Side-chain replacements in a nanobody designed against a GIY-YIG nuclease family protein

The target was a GIY-YIG nuclease family protein, or possibly one domain of it: MPIYFTYLLECSDGSYYAGWTSDPDRRLAEHRRGQGSRYTRSRRPLRLVYTAPYATRSEAMKAERALKRLSHAQKRSLAETQELNS

The starting binder, a nanobody numbered sequentially along its chain, was: QVQLVESGGGLVQAGGSLRLSCAASGRTSRIETIGWFRQAPGKEREIVGAIHLMLGVTYYADSVRGRVTISRDYAQNTVYLQMNSLKPEDTAVYYCAALLAGANRFYYVEGNYDYWGQGTQVTVSS

Predicted complex (target, then binder):
């Protein structure tokens, strides 16, 4: 069954980029090659710091919109509480 | 550890409304999502809906289409399930459950939830 993700990407300037994807590893690689978004092309993406899975594209998009509304501090808090090293 | 206590269940006539409460205590800062589940007699437990506490985003099962709303009260550390236009087929034991942050786990899979309440009975008579 297809799986969709929302994610936060930490950039070299300390900012966070929020997005959704069906494949976080492929998407990170695209961002690092400058093929991800206009925003991240100028900010050198470093790593994924948050991901969350969803069963549908619509759910991932809804969660992405909510994620984008968070403050920088809230995004950092969300990233810090997630275990990405598993 | 986290403790969850449901309340607000009872007997209600078809077409009526009922609000269930899920009071959380203990190490609640680790909770990412509160889910509501129900188990009707002779059936598998199924998700009703969920709320992501940081994002405020809610999700609802198709079976309760347009009839339920999940909300929270930050001051009381409580999540509510408002059920309207109740039908006899809504008769079930209702559970709330907590999914902890950091696991990248699906909110709709009951096996991913770390803590569970004991349940509250909702009976809808025709």
């Amino acid at each position: 069954m297809p799986i969709y993700f929302t994610y936060l990407l930490e950039c070299s300037d300390g900012s966070y980029y929020a997005g959704w994807t069906s494949d976080p590893d492929r998407r990170l690689a695209e961002h690092r090659r400058g093929q991800g978004s206009r925003y991240t092309r100028s900010r050198r993406p470093l790593r994924l710091v948050y991901t969350a899975p969803y069963a549908t594209r619509s759910e991932a998009m809804k969660a992405e919109r909510a994620l984008k509304r968070l403050s920088h501090a809230q995004k950092r808090s969300l990233a810090e509480t997630q275990e990405l090293n598993s | 550890q986290v403790q969850l206590v449901e309340s607000g269940g009872g007997l209600v006539q078809a077409g009526g409304s009922l609000r269930l409460s899920c009071a959380a205590s203990g190490r609640t800062s680790r909770i990412e999502t509160i889910g509501w589940f129900r188990q009707a007699p002779g059936k598998e437990r199924e998700i009703v809906g969920a709320i992501h506490l940081m994002l405020g985003v809610t999700y609802y099962a198709d079976s309760v289409r347009g009839r339920v709303t999940i909300s929270r009260d930050y001051a009381q550390n409580t999540v509510y399930l408002q059920m309207n236009s109740l039908k006899p087929e809504d008769t079930a034991v209702y559970y709330c459950a907590a999914l902890l942050a950091g696991a990248n786990r699906f909110y709709y899979v009951e096996g991913n939830y770390d803590y569970w309440g004991q349940g509250t009975q909702v009976t809808v008579s025709s």

Nothing was measured in the laboratory, and all structures and effects on binding are a model's predictions.

The first mutant, Y59N in CDR2, was predicted to bind the target far more avidly than the starting design. The tyrosine had rested against target Y54 and E59. The shorter asparagine left Y54, stayed against E59 and formed a hydrogen bond with target K62, whose amino group is a natural partner for an amide oxygen. Elsewhere, binder M54 reached target Q74, and the backbone of binder A101 and G102 hydrogen-bonded to target N85 and Q82, respectively. The benefit may therefore have come partly from a better seating of the whole binder. This mutant became the parent sequence, the best so far and the basis for further replacements.

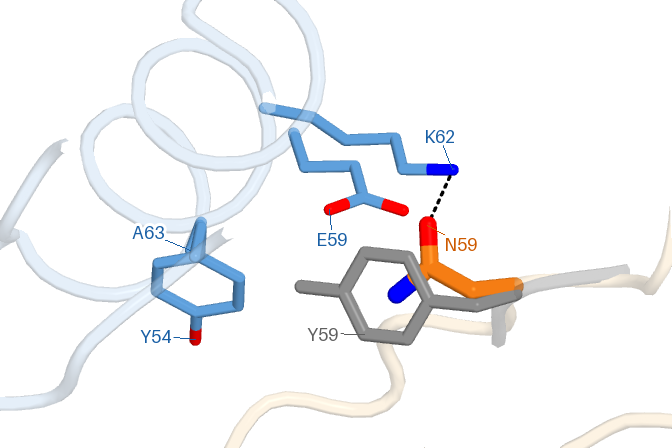
Y59N with target Y54, E59, K62 and A63, showing the old side chain in gray, the new one in orange and the target's residues in blue. Throughout, dashed lines are the polar contacts of just the one model drawn; the discussion ignores those that don't recur across predictions.

In the model, N104E in CDR3 rendered the binder no more or less sticky toward the target. The asparagine had hydrogen-bonded to target T51 and Q82 and lain against T51 and P53, whereas glutamate only grazed F5, T51 and P53. The backbone bond from binder G102 to Q82 also disappeared. These bonds apparently added little, as can happen when water serves polar groups equally well. The parent sequence was retained.

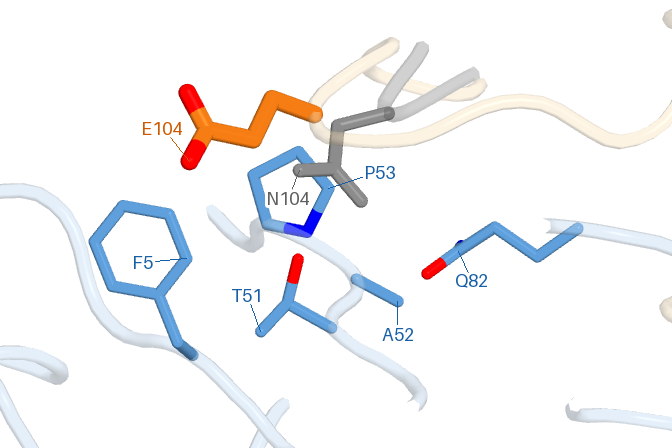
N104E with target F5, T51, A52, P53 and Q82.

With N59Y and N104R introduced together, the binder was predicted to hold the target much more loosely. The restored tyrosine regained target Y54 but lacked the bond to K62, and binder M54 lost target Q74. Arginine at 104 merely brushed target T51 and P53, without the asparagine's hydrogen bonds. Reversing the first replacement could plausibly explain much of the decline, although the arginine's share was not isolated. Neither replacement was kept.

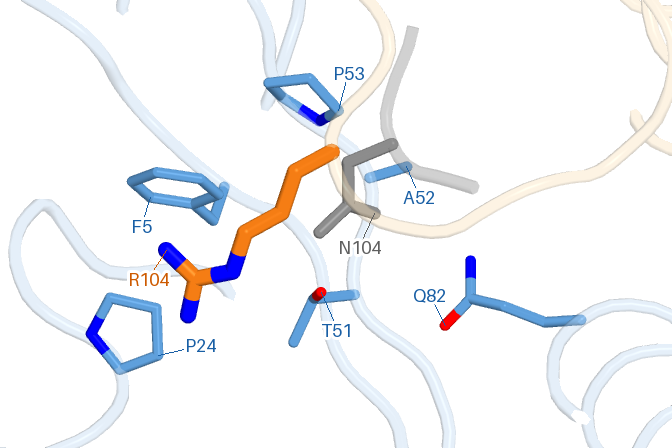
N104R with target F5, P24, T51, A52, P53 and Q82.

With F106D in CDR3, the modelled complex seemed more loosely bound. The phenyl ring had covered target I3, P53 and Y54, a largely nonpolar patch where a loop and a strand lie together. Aspartate touched only P2 and P53, while binder M54 lost target Q74 and binder N104 lost P53. A small, charged group probably made a poor cover for this surface, and the parent sequence kept F106.

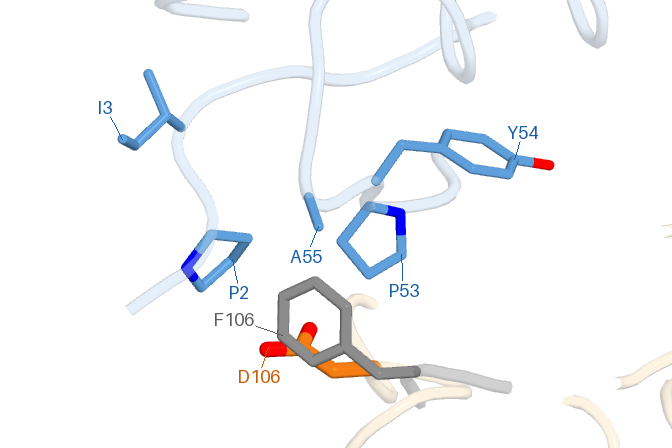
F106D with target P2, I3, P53, Y54 and A55.

For the CDR3 mutant A101L, the computed strength of binding shrank. Like alanine, leucine lay against target T81 and made a backbone hydrogen bond to N85, both in a helix. Its neighbors fared less well: binder G102 lost its bond to target Q82, and binder N104 no longer fitted closely against target T51 and P53. The larger side chain may have nudged the loop out of place. The replacement was discarded.

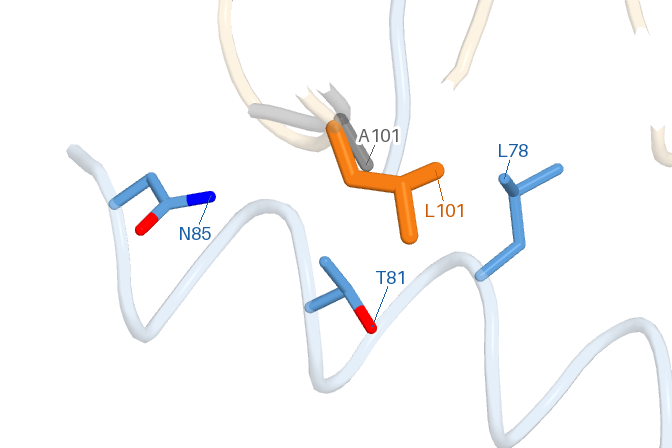
A101L with target L78, T81 and N85.

The F106L mutant was likely to bind about as well as the parent sequence. Leucine preserved the contacts with target P53 and Y54, although it did not reach I3 and binder M54 lost target Q74. Set beside the aspartate result, this suggested that position 106 needed a sizable hydrophobic group, which did not have to be aromatic. With no gain, phenylalanine stayed.

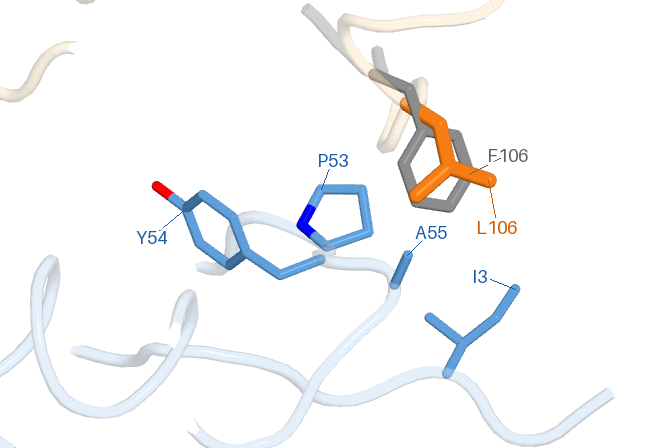
F106L with target I3, P53, Y54 and A55.

L55D in CDR2 rendered the binder far less sticky by prediction. The leucine had nestled against target A66 and L67 in a helix and L70 in the following loop. The mutant could not be placed on the target with confidence, so its contacts were unknown. A likely explanation is that these aliphatic residues offered nothing to compensate a carboxylate for shedding its water. L55 was retained.

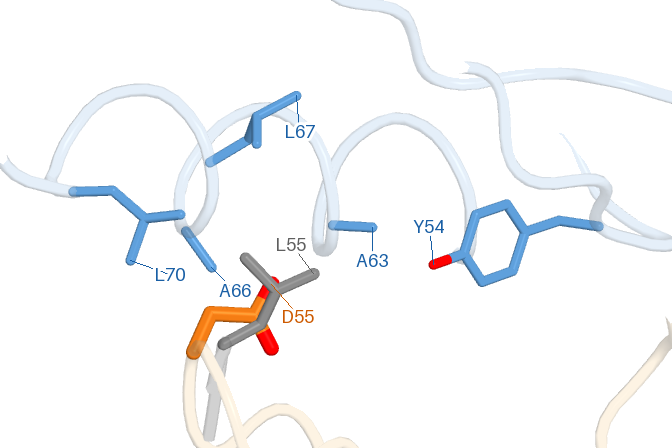
L55D, with the mutant laid onto the earlier design's pose, beside target Y54, A63, A66, L67 and L70.

Once Y107K was made in CDR3, the binder was expected to bind more loosely. The tyrosine had both leaned on and hydrogen-bonded to target E59. Lysine might have paired with that acid, but lay against target Y54 instead. Binder N59 switched its hydrogen bond from target K62 to E59, binder Y108 also bonded to E59, and binder F106 reached target A55, while the M54 contact with target Q74 and the N104 contact with target P53 were lost. The rearrangement apparently did not make up for the tyrosine, which remained in the parent sequence.

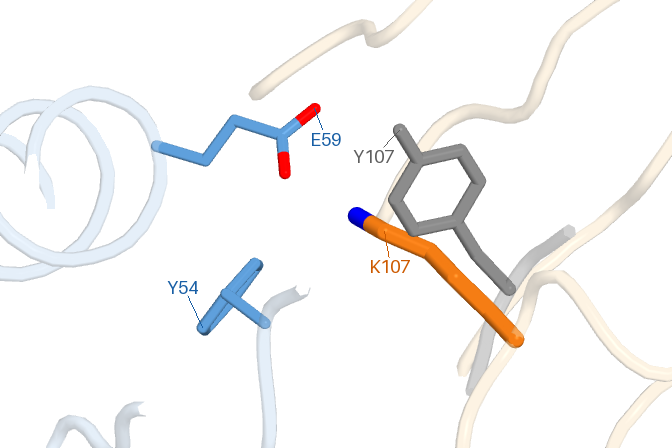
Y107K with target Y54 and E59.

With A103P in CDR3, the predicted complex seemed more tightly bound. Alanine had only skimmed target N85, whereas the proline ring settled against Q82. Binder R30 gained contact with target N85, including a backbone hydrogen bond, and binder H52 bonded to target Y50. Binder N104, meanwhile, gave up its hold on target T51 and P53. Proline restricts the backbone and may have favored a loop shape that suited this shifted fit. The mutant became the parent sequence.

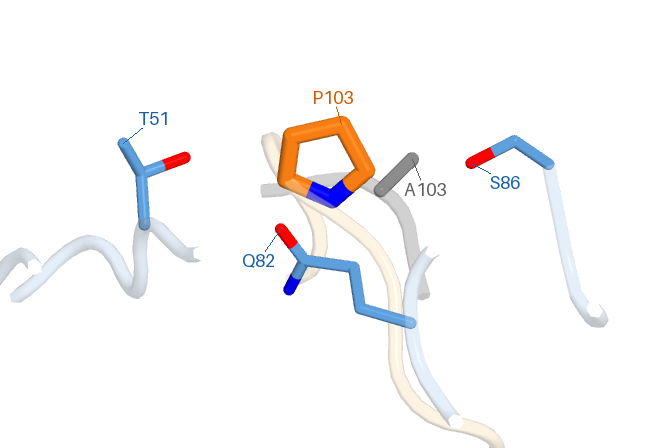
A103P, with the old binder laid onto the new pose, beside target T51, Q82 and S86.

For the double mutant carrying S29T in CDR1 and A101S in CDR3, the predicted strength of binding grew. Residue 29 had only a glancing contact with target T81 before and after. Serine at 101 lost the alanine's contact with T81, kept the Q82 contact and the backbone bond to N85, and added a hydrogen bond to Q82. In CDR1, R30 gained a bond to target N85, and E32 came against target Y50 and bonded to it. A small hydroxyl plausibly suited this amide-rich stretch of helix, but the credit could not be divided between the replacements. Both entered the parent sequence.

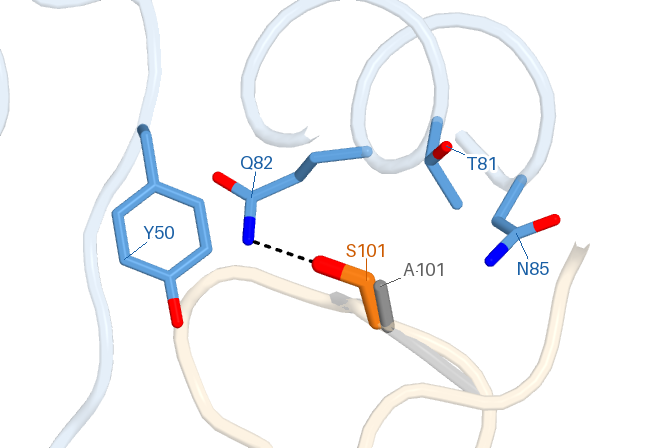
A101S with target Y50, T81, Q82 and N85.

The S101V mutant was predicted to bind far less avidly than this parent sequence. Valine touched target T81 and Q82 and preserved the backbone bond to N85, but could not hydrogen-bond through its side chain, and binder E32 lost its close fit against target Y50. These modest changes did not fully explain so large a decline. As with leucine, a branched side chain may have crowded the site. Serine was kept.

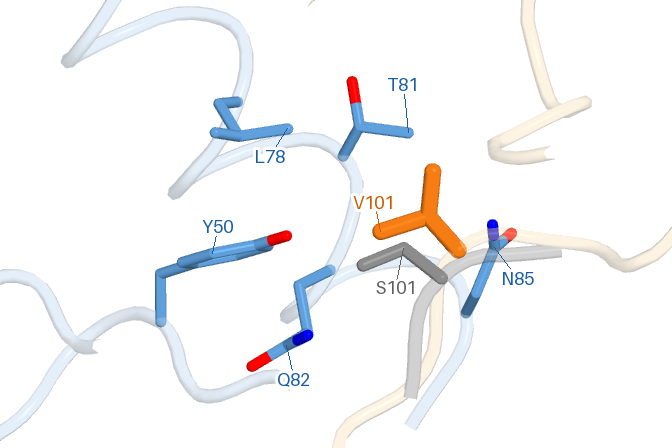
S101V with target Y50, L78, T81, Q82 and N85.

Together, S101W and N104M made the modelled binder much less sticky. Tryptophan spread over target Y50, L78, T81, Q82 and N85, and methionine lay along F5, T51, A52 and P53, where asparagine had hardly made contact. However, the hydrogen bonds from residue 101 to Q82 and N85 vanished, as did those from binder E32 and H52 to Y50. Added bulk appeared to have displaced a polar network, although neither replacement could be blamed alone. Both were discarded.

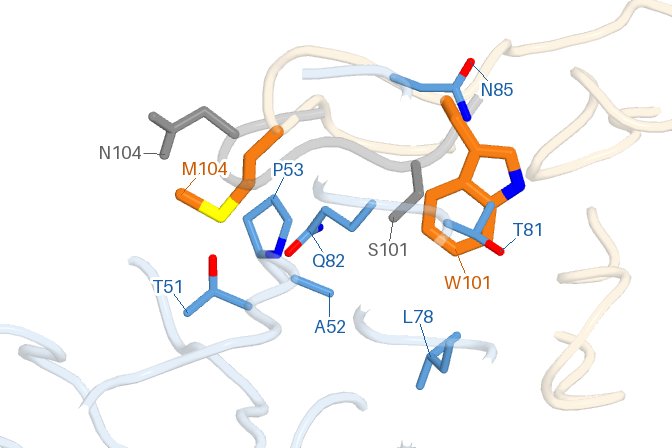
S101W and N104M with target T51, A52, P53, L78, T81, Q82 and N85.

Once N104S and Y107H were combined, the binder was predicted to bind more loosely. Serine, like the asparagine before it, stayed at the fringe of the interface. Histidine kept the tyrosine's contact with target Y54 but lost E59 entirely. Binder N59 also lost its bond to target K62, while binder F106 gained target A55. The resemblance to Y107K pointed toward position 107 as the cause, without proving it. The parent sequence was unchanged.

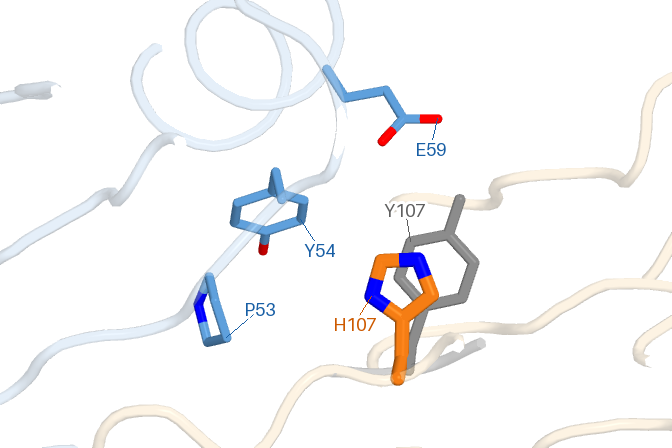
Y107H with target P53, Y54 and E59.

With S101G, the computed complex seemed just as tightly bound. Glycine scarcely met target Q82 and made neither of the serine's hydrogen bonds, and binder E32 lost target Y50. The backbone of binder L100, however, picked up a bond to target N85. Small size thus appeared to matter more at 101 than the hydroxyl did. Serine stayed in the parent sequence.

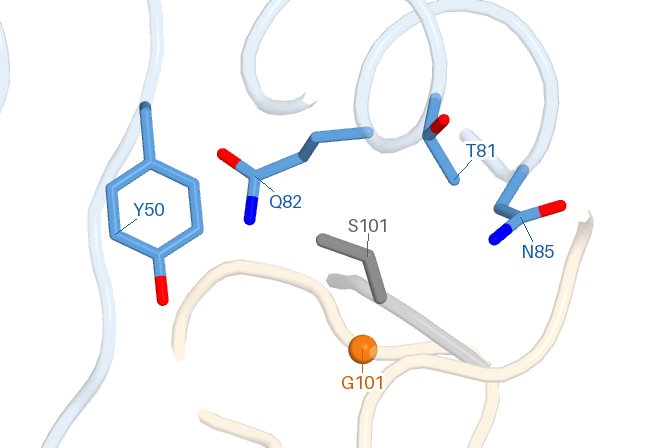
S101G with target Y50, T81, Q82 and N85.

For E32T in CDR1, the expected strength of binding fell. Glutamate had lain against target Y50 and hydrogen-bonded to it, whereas the shorter threonine only brushed T81. Lost reach is a reasonable explanation but an incomplete one, since S101G had shed the same contacts without penalty, perhaps helped by its new backbone bond. E32 was retained.

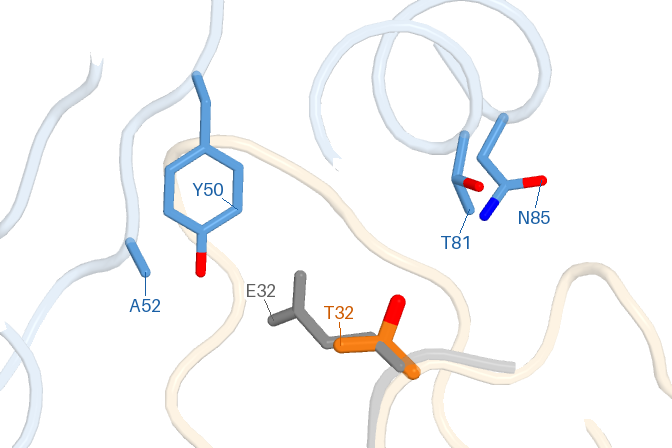
E32T with target Y50, A52, T81 and N85.

The CDR3 mutant L100S was likely to bind about as avidly as the parent sequence. Leucine had rested on target N85, which serine hardly reached, and binder R30 lost a hydrogen bond to the same residue. These contacts near the target's C-terminus seemed to contribute little, and the replacement was not adopted.

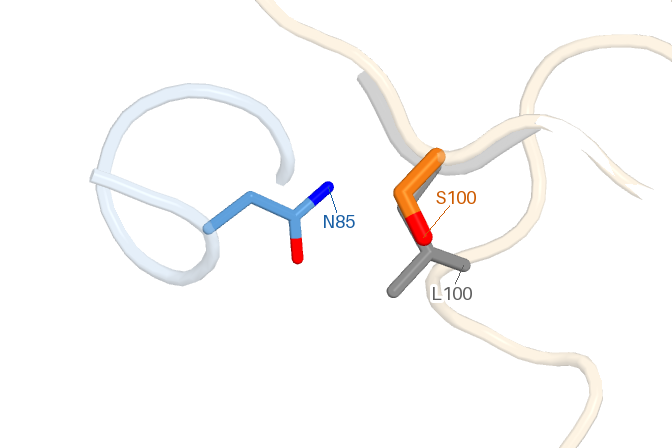
L100S with target N85.

The best design overall carried S29T, Y59N, A101S and A103P. It had a confidently modelled interface and was predicted to bind far more tightly than the starting design.

Its sequence was: QVQLVESGGGLVQAGGSLRLSCAASGRTTRIETIGWFRQAPGKEREIVGAIHLMLGVTNYADSVRGRVTISRDYAQNTVYLQMNSLKPEDTAVYYCAALLSGPNRFYYVEGNYDYWGQGTQVTVSS

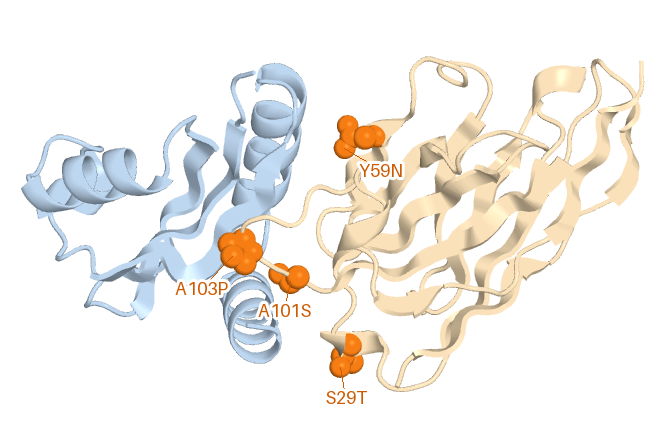
The whole final complex, with the target in pale blue, the binder in pale orange and the side chains that differ from the start as orange spheres.

Taken together, the predictions favored hydrophobic side chains at two binder positions: leucine at 55 against target A66, L67 and L70, and phenylalanine or leucine at 106 beside target P53. Around target E59 and K62, they favored asparagine at 59 and tyrosine at 107. Near target Q82 and N85, they preferred proline at 103 and a small residue such as serine or glycine at 101, with glutamate at 32 reaching target Y50. Positions 100 and 104 each tolerated a replacement and appeared less critical. The models argued against aspartate on either nonpolar patch, lysine at 107, and branched or bulky side chains at 101, even when these touched more of the target.